# Designing a minibinder against a FAS1-like dehydratase domain

The target is a FAS1-like dehydratase domain-containing protein from Planococcaceae.

Target sequence: MMRGVAILQRDLKKFIGHELDTYDYTIEQSKVNELVAVLNPNLNSAIGSDHIPATFPTVIEFWGSTSSIAKELQLNLAKVLHGEQEYEYLQGFVVGDKITVTSVVENIYEKASMNFIVINKKFTNQQDELIAIGKTTIIERFKKEGRKWRV

Starting binder sequence: NLILLVDPYYSSRDLVGYIVRIFNLYISADDRREAERRAREFLEEIKRRYDGEVVSESIEEEGPGRVRASIMIIERRRRQ

Backbone model:
């Protein structure tokens, strides 16, 4: 009995236009201090309480999200070759802000046995002001393996 | 574990009007020397591709023959 059940090719294009889980993150001085300490342990006392490093959106995404992008899009993390993140800043982040992150899969396409996943993100504060726009591009290699079906 | 580019001097307020680009490439090779060579090639390619200030770059070993190449570039936003 033949069925298409053993075809292991994923069609990620069904996720184009998918809205990823929206989440909130309140910026806490303690998490800012942790990031600064990782970046340069000698700077914490010298830079003031509202110095929020330019990489802080990655902290917001790591601690604020309730699900990973890989889980939501069924990506194979072992096959991820490359991650690109762009942040365009319209305002600065401020300790105490409640940041809402909204994300949409802008595009997914295949090239040279790789999946390119492009995600657009918006970071808004509690006044509904746009603080930053993010763009994430993930490159996942997929195997071109023959799979045998057994029914 | 949070793996970050090291750049303590730039705050989000300082980057209004700029685009921050962060690249990570995961490289596995037969040994550390080959993985590092490929990591350096990647970093040089990124520097050639983008006309901006390189504010940090690193090659971090994550296991035998496995490294992560990371680079952060800051570009002034182009007027459209």
């Amino acid at each position: 009995m033949m069925r298409g059940v053993a075809i292991l090719q994923r069609d990620l294009k069904k996720f184009i236009g998918h809205e990823l889980d929206t989440y909130d993150y309140t910026i806490e001085q303690s998490k800012v201090n942790e990031l600064v300490a990782v970046l340069n342990p000698n700077l914490n006392s010298a830079i003031g309480s509202d110095h929020i490093p330019a990489t802080f959106p990655t902290v917001i995404e790591f601690w604020g999200s309730t699900s990973s992008i890989a889980k939501e899009l069924q990506l194979n993390l072992a096959k991820v070759l490359h991650g690109e993140q762009e942040y365009e800043y319209l305002q600065g982040f401020v300790v105490g802000d409640k940041i809402t992150v909204t994300s949409v899969v802008e595009n997914i396409y295949e090239k040279a046995s790789m999946n390119f996943i492009v995600i657009n993100k918006k970071f808004t504060n509690q006044q509904d002001e746009l603080i930053a726009i993010g763009k994430t591009t993930i490159i996942e290699r997929f195997k071109k393996e023959g799979r045998k079906w057994r029914v | 574990n949070l793996i970050l580019l090291v750049d303590p001097y730039y705050s989000s307020r300082d980057l209004v009007g700029y685009i921050v680009r962060i690249f990570n490439l995961y490289i596995s090779a037969d040994d550390r020397r080959e993985a590092e060579r490929r990591a350096r090639e990647f970093l040089e390619e990124i520097k050639r591709r983008y006309d901006g200030e390189v504010v940090s770059e690193s090659i971090e070993e994550e296991g035998p023959g496995r490294v992560r190449a990371s680079i952060m570039i800051i570009e002034r936003r182009r007027r459209q």

All structures and effects described here are computer predictions, and none has been confirmed by experiment.

## Trial 1: L5→N, S11→Q

Binder L5, in helix 1, makes no steady target contact, while loop residue S11 rests against target H51. This variant is predicted to bind about as tightly as the baseline, the best design so far, which remains the starting binder. N5 finds no partner and Q11 still rests on H51, so the longer side chain seems to add little.

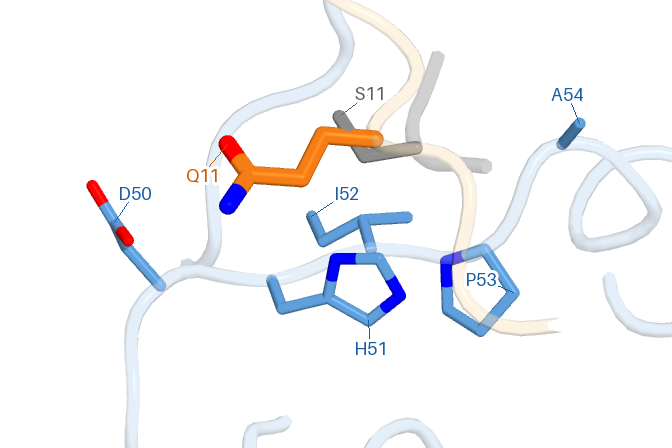
S11→Q near target D50 to A54, with the old side chain gray, the new one orange and target residues blue. These views use one predicted model apiece and draw its polar contacts as dashes; a bond that most other predictions lack is treated as absent in the text.

## Trial 2: L5→P, F23→M, L25→V

Besides L5, this trial changes the binder's strand 1, where F23 packs against target H82 and E84, and L25 grazes target L81 and H82. Predicted binding resembles that of the baseline, which stays. M23 and V25 reproduce the old contacts, suggesting that position 23 does not need an aromatic ring.

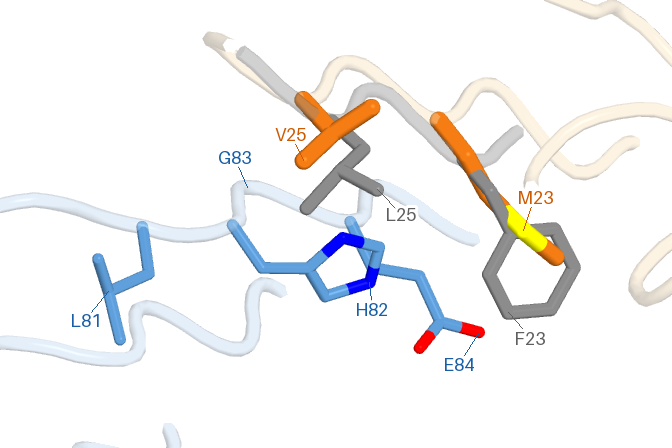
F23→M and L25→V beside target L81 to E84.

## Trial 3: Y10→Q, I19→N, L25→A

Binder loop residue Y10 shares a backbone hydrogen bond with target A54. In strand 1, I19 lies against target E86 and E88, and L25 makes only glancing contact. With these mutations, the binder is predicted to underperform the baseline.

N19 hydrogen-bonds to target E86, but the bond to A54 disappears, as does the backbone bond from binder G17 to target Y89. A new side-chain bond may be poor compensation for lost backbone pairing.

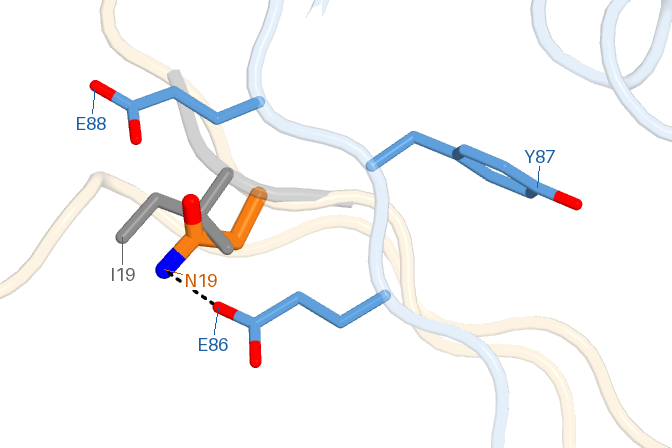
I19→N beside target E86, Y87 and E88.

## Trial 4: P8→L, R13→K, F23→I, R38→I

Binder P8, in helix 1, touches target N40 and L43, and its backbone bonds to target H51. Loop residue R13 forms a salt bridge with target D50, F23 lies on target H82 and E84, and R38 in helix 2 has no steady contact. The predicted effect is favorable, and all four mutations enter the baseline.

L8 packs against target L39 and N40, K13 preserves the salt bridge, I23 keeps the E84 contact, and I38 has no steady partner. Leucine meeting leucine is a plausible hydrophobic gain, though no mutation is tested alone.

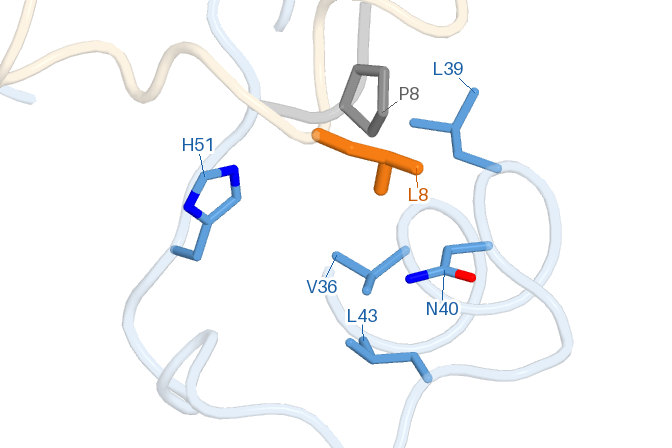
P8→L among target V36, L39, N40, L43 and H51.

## Trial 5: S11→D, Y26→P, R77→V

Binder S11 touches target H51. Y26, in strand 1, pairs its backbone with target L81 and packs on target V151, while loop residue R77 forms a salt bridge with target E88. These substitutions are predicted to be neutral for affinity, so the baseline stands.

D11 bonds to H51 but sits near the like charge of target D50. P26 lacks an amide hydrogen and loses the backbone bond. V77 cannot form a salt bridge, but binder R79 takes over at E88. Gains and losses may cancel.

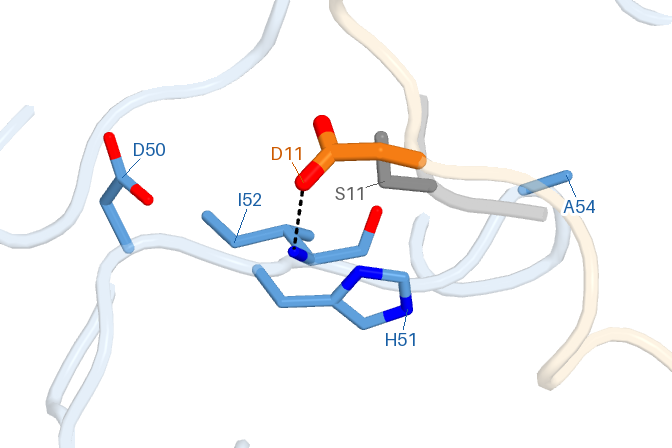
S11→D near target D50, H51, I52 and A54.

## Trial 6: V20→T, I23→N

In the binder's strand 1, V20 pairs its backbone with target Y87 and packs against target Y89, while I23 touches target E84. The variant is expected to bind about as tightly as the baseline and is not kept.

Threonine, branched like valine, preserves the contacts at position 20. N23 bonds to target H82 and E84, perhaps offset by the loss of binder R21's salt bridge to E84 and N24's bond to H82.

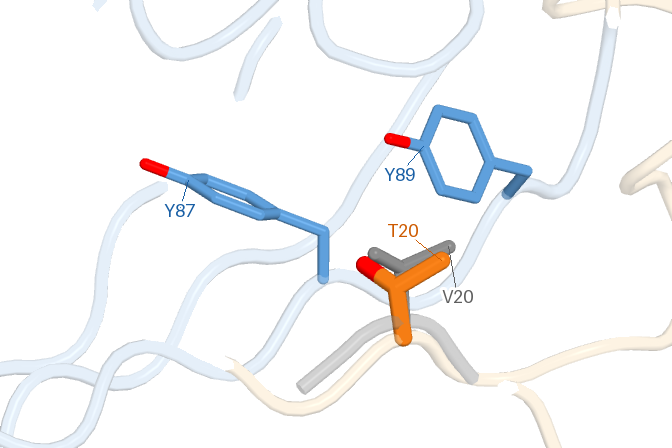
V20→T beside target Y87 and Y89.

## Trial 7: R21→E, S28→G

Both sites lie in the binder's strand 1. R21 forms salt bridges with target E84 and E86, and S28 hydrogen-bonds to target R150. Predicted binding trails that of the baseline.

E21 puts a negative charge beside those glutamates, and G28 loses the R150 bond. Turning attraction into repulsion is the likely main cost.

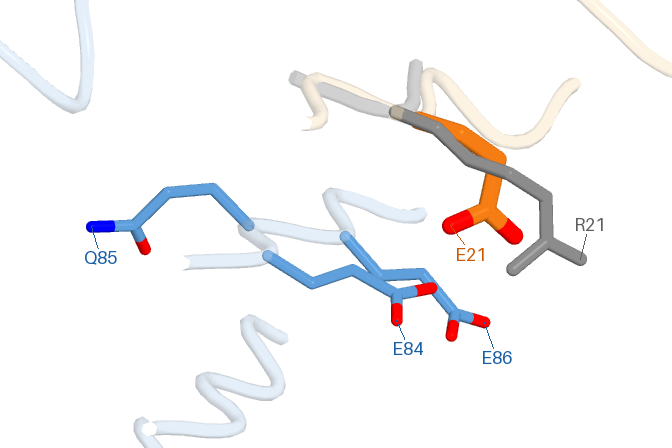
R21→E facing target E84, Q85 and E86.

## Trial 8: S11→N, I22→L

Binder S11 rests on target H51. I22, in strand 1, pairs its backbone with target Q85 and packs against target Y87. With both mutations in place, the binder is predicted to outbind the baseline, and it becomes the new one.

N11 keeps the H51 contact and adds a hydrogen bond to the backbone of target I52. L22 stays paired with Q85 but packs against target T55 instead of Y87. Either change could explain the gain.

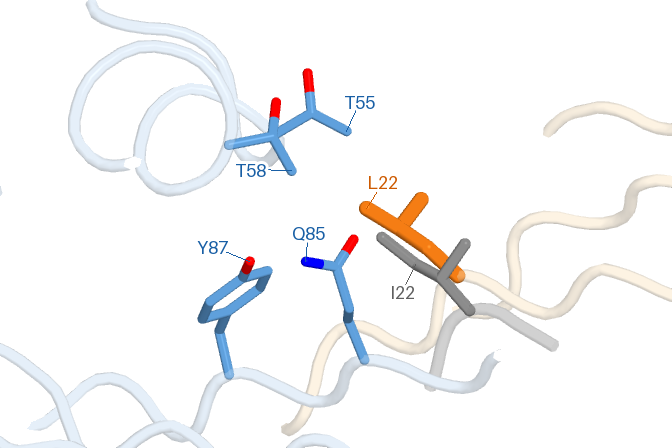
I22→L among target T55, T58, Q85 and Y87.

## Trial 9: D7→M, R66→V, E75→R

Binder D7 lies in helix 1, and R66 and E75 in strand 3. None touches the target steadily. The computed effect on binding is unfavorable.

M7 packs against target A54 and T55, while V66 and R75 find no partner. Meanwhile, binder L15 leaves A54, L22 leaves T55, and Y26 loses its backbone bond to target L81. These losses may outweigh the new packing, but their cause is unclear.

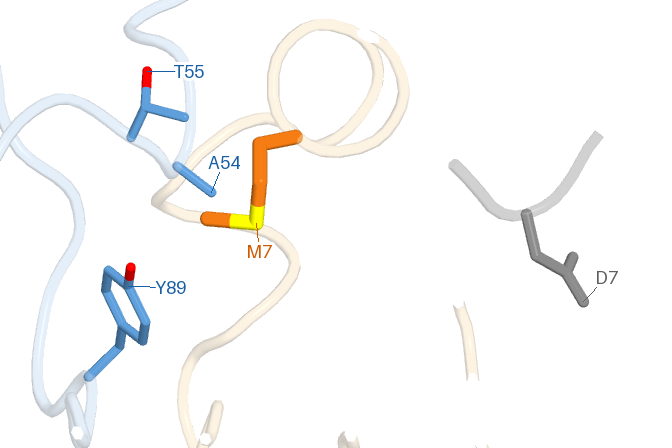
D7→M near target A54, T55 and Y89, with the old binder laid onto the new pose.

## Trial 10: Y10→K, R21→F

Binder Y10 holds the backbone bond to target A54, and R21 pairs with target E84 and E86. These substitutions are predicted to reduce affinity sharply.

K10 only brushes the target loop, and F21 touches E86 without a charge to complement it. Both positions also changed in earlier setbacks, so both may contribute. Although Y10 bonds through its backbone, its side chain may help position the loop.

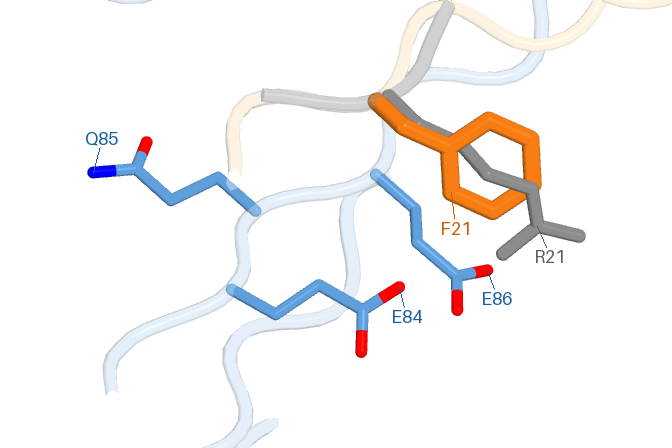
R21→F facing target E84, Q85 and E86.

## Trial 11: V16→S, I19→F, R21→Y, F42→I

Binder loop residue V16 packs against target L90 and Q91, I19 against target E86 and E88, and F42, in helix 2, against target H82. R21 supplies its salt bridges. This variant is predicted to bind far less tightly than the baseline.

It cannot be placed reliably on the target, so its contacts are unknown. Losing R21's charge fits the earlier pattern, but the other mutations may matter too.

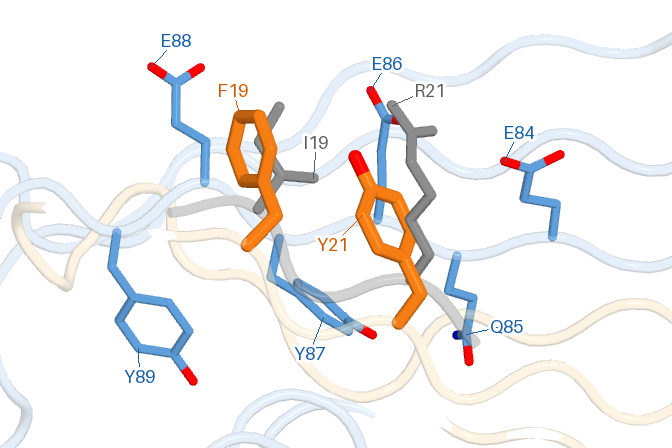
R21→Y and I19→F near target E84 to Y89, with the variant laid onto the earlier design's pose.

## Trial 12: L5→I, D7→M, L25→E

Binder L5 grazes target N40, D7 has no steady contact, and L25 brushes target L81 and H82. Predicted binding surpasses that of the baseline, and all three mutations are carried forward.

M7 again packs against target A54 and T55, where a nonpolar side chain plausibly fits better than aspartate. I5 and E25 have no steady partner, but binder N24 and Y26 gain hydrogen bonds to the backbone of target H82. Since M7 also appeared in trial 9, its companions seem to matter.

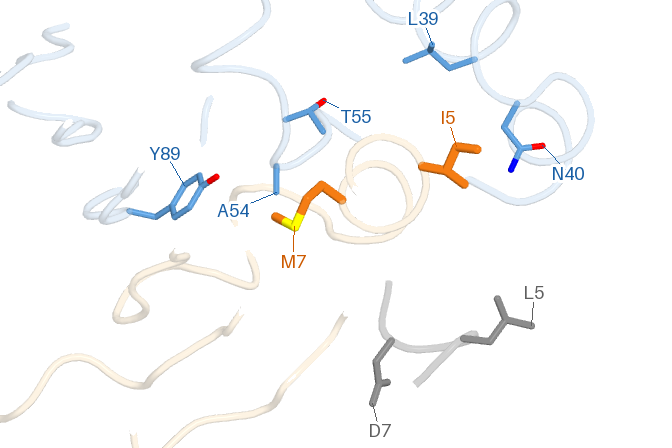
D7→M and L5→I near target L39, N40, A54, T55 and Y89, with the old binder laid onto the new pose.

## Trial 13: E25→L, V54→I, E75→R

Binder E25, V54 and E75, in strands 1, 2 and 3 respectively, make no steady target contact. With these mutations, the binder is predicted to fall far short of the baseline.

L25 packs against target V151, but N24 and Y26 lose their new bonds to target H82. I54 and R75 stay clear of the target. E75→R also featured in trial 9 and may be costly, though its contacts offer no explanation.

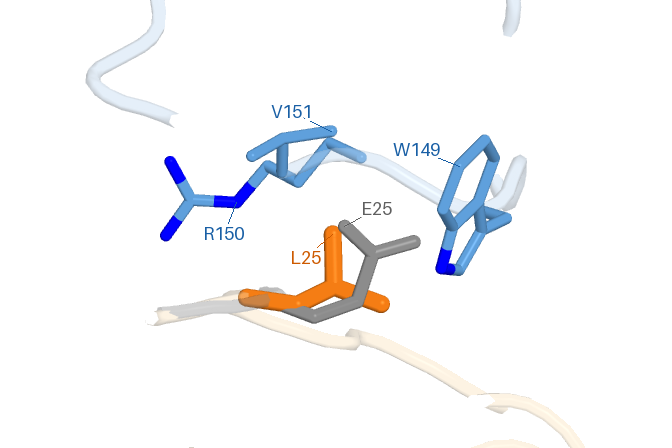
E25→L near target W149, R150 and V151, with the old binder laid onto the new pose.

## Trial 14: L15→M, V20→G, N24→E

Binder loop residue L15 packs against target A54 and Y89, and V20 also covers Y89. N24, in strand 1, bonds to target H82 and pairs its backbone with target G83. The predicted effect is strongly unfavorable.

M15 loses A54, and G20 has no side chain to offer Y89. E24 stays paired with G83 but loses the side-chain bonds to H82. Glycine also favors strands poorly, so the binding edge probably loses both packing and rigidity.

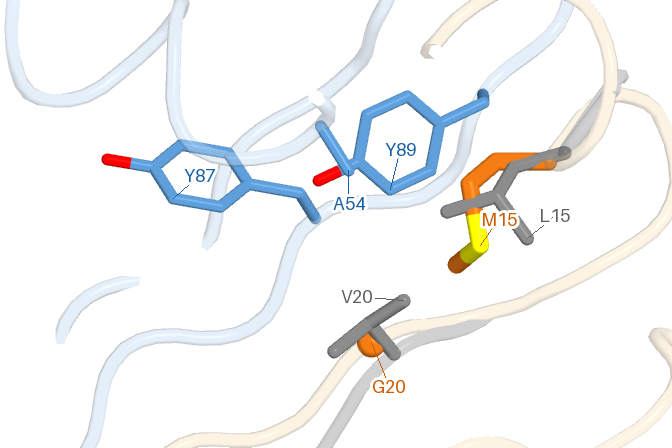
V20→G and L15→M beside target A54, Y87 and Y89.

## Trial 15: E25→L, I74→V

Neither binder E25 nor I74, in strand 3, has a steady target partner. These substitutions are predicted to reduce affinity.

L25 touches target W149, and V74 makes no contact. As in trial 13, binder N24 and Y26 lose their bonds to the backbone of target H82, though other backbone bonds form. The repetition suggests that E25 helps indirectly, by influencing how its neighbors sit.

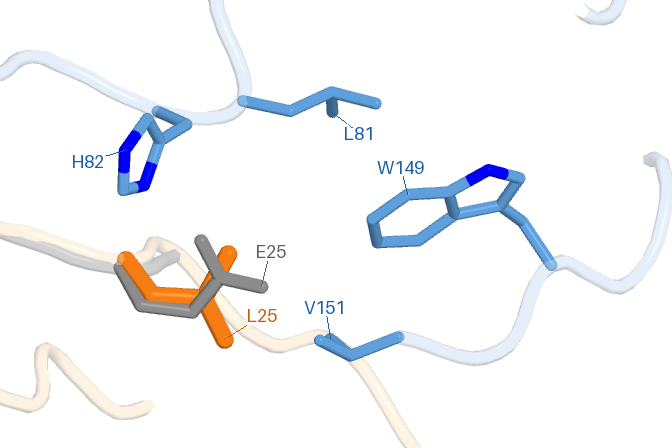
E25→L near target L81, H82, W149 and V151, with the old binder laid onto the new pose.

## Trial 16: Y10→Q, N11→W, L15→Y

In the binder's loop, Y10 bonds to target A54, N11 rests on target H51, and L15 packs against target A54 and Y89. The variant is expected to bind much less tightly than the baseline.

Y15 keeps the old contacts, but Q10 and W11 disengage, and binder L8 leaves target L39 and P53. Tryptophan may be too bulky here, and replacing Y10 again coincides with losing the A54 bond.

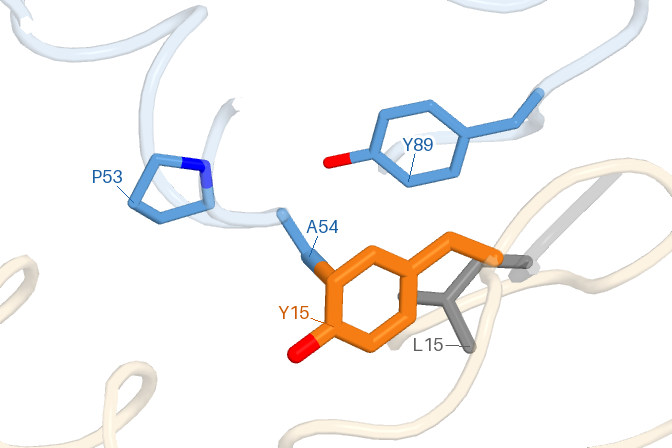
L15→Y beside target P53, A54 and Y89.

## Trial 17: L22→H, Y26→Q

Binder L22 pairs its backbone with target Q85. Y26 packs against target L81 and H82 and bonds to the H82 backbone. Modelled binding trails that of the baseline.

H22 stays paired, while Q26 makes only a backbone bond to L81. Lost ring packing may contribute, but proline was tolerated at position 26 in trial 5, so the polar H22 could be responsible as well.

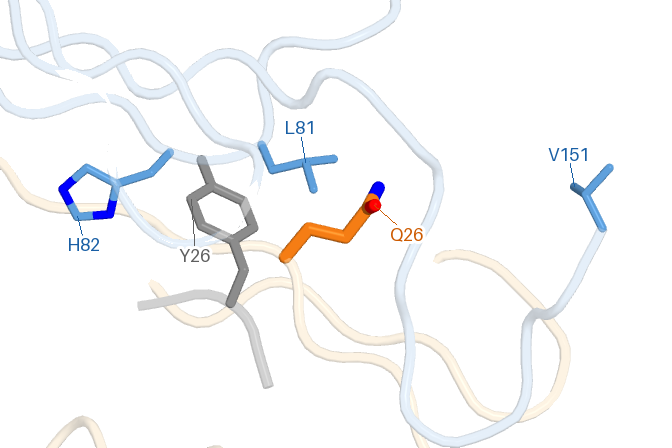
Y26→Q near target L81, H82 and V151.

## Trial 18: M7→S, R21→L

Binder M7 packs against target A54 and T55, and R21 forms a salt bridge with target E86. With both replaced, the binder is predicted to underperform the baseline by a wide margin.

No reliable binding pose emerges. Serine is probably too small to reproduce methionine's packing, and leucine cannot complement E86.

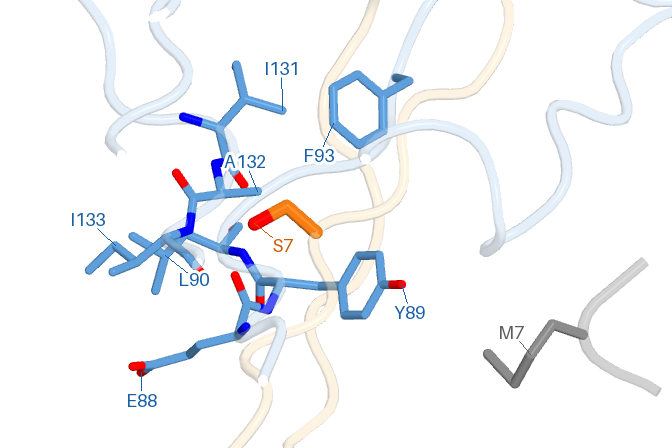
M7→S with target E88 to L90, F93 and I131 to I133, with the variant laid onto the earlier design's pose.

## Trial 19: V54→I, R66→V

Binder V54, in strand 2, and R66, in strand 3, have no steady target contact. The computed effect is favorable, and both mutations are kept.

I54 remains away from the target, but V66 and binder Y26 now pack against target W149. Binder S28 bonds to the backbone of target R147, and M7 to that of A54. A nonpolar surface for the tryptophan may help secure the target's C-terminus. Both mutations earlier accompanied E75→R in setbacks, which strengthens the suspicion against that change.

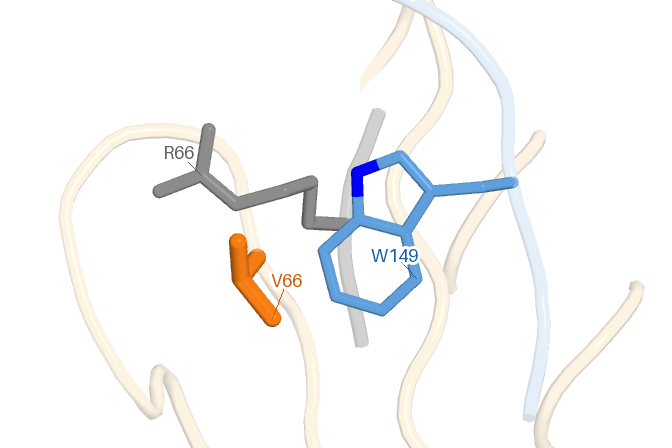
R66→V beside target W149.

## What this target wants from a binder

The best design is that of trial 19, predicted to bind far better than the start. It carries L5→I, D7→M, P8→L, S11→N, R13→K, I22→L, F23→I, L25→E, R38→I, V54→I and R66→V.

Final binder sequence: NLILIVMLYYNSKDLVGYIVRLINEYISADDRREAERIAREFLEEIKRRYDGEIVSESIEEEGPGVVRASIMIIERRRRQ

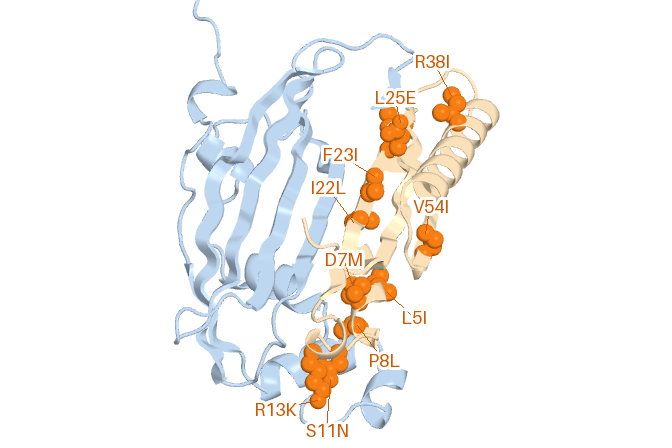
The whole final complex, with the target pale blue, the binder pale orange and side chains that differ from the start as orange spheres.

The predictions favor a binder strand paired along target G83 to Y89. On the binder, they favor a branched side chain at 20 and leucine at 15 to cover target Y89, and arginine at 21 facing the target's glutamates. Position 23 is more permissive.

In the binder's helix 1 and loop, nonpolar M7 and L8 cover target L35, L39 and P53 to T55. The favored loop keeps Y10, a modest polar residue at 11, and a positive charge at 13 for target D50.

At the other end, binder N24 and Y26 hold target H82, while Y26 and V66 pack against target W149. In the final model, binder E25 and D30 also form salt bridges with the target's basic C-terminus, at R150 and at R147 and K148 respectively.

The predictions argue against replacing binder R21 or Y10, placing glycine at 20 or tryptophan at 11, restoring leucine at 25, and introducing arginine at 75. Because every trial combines mutations, each of these preferences remains an inference.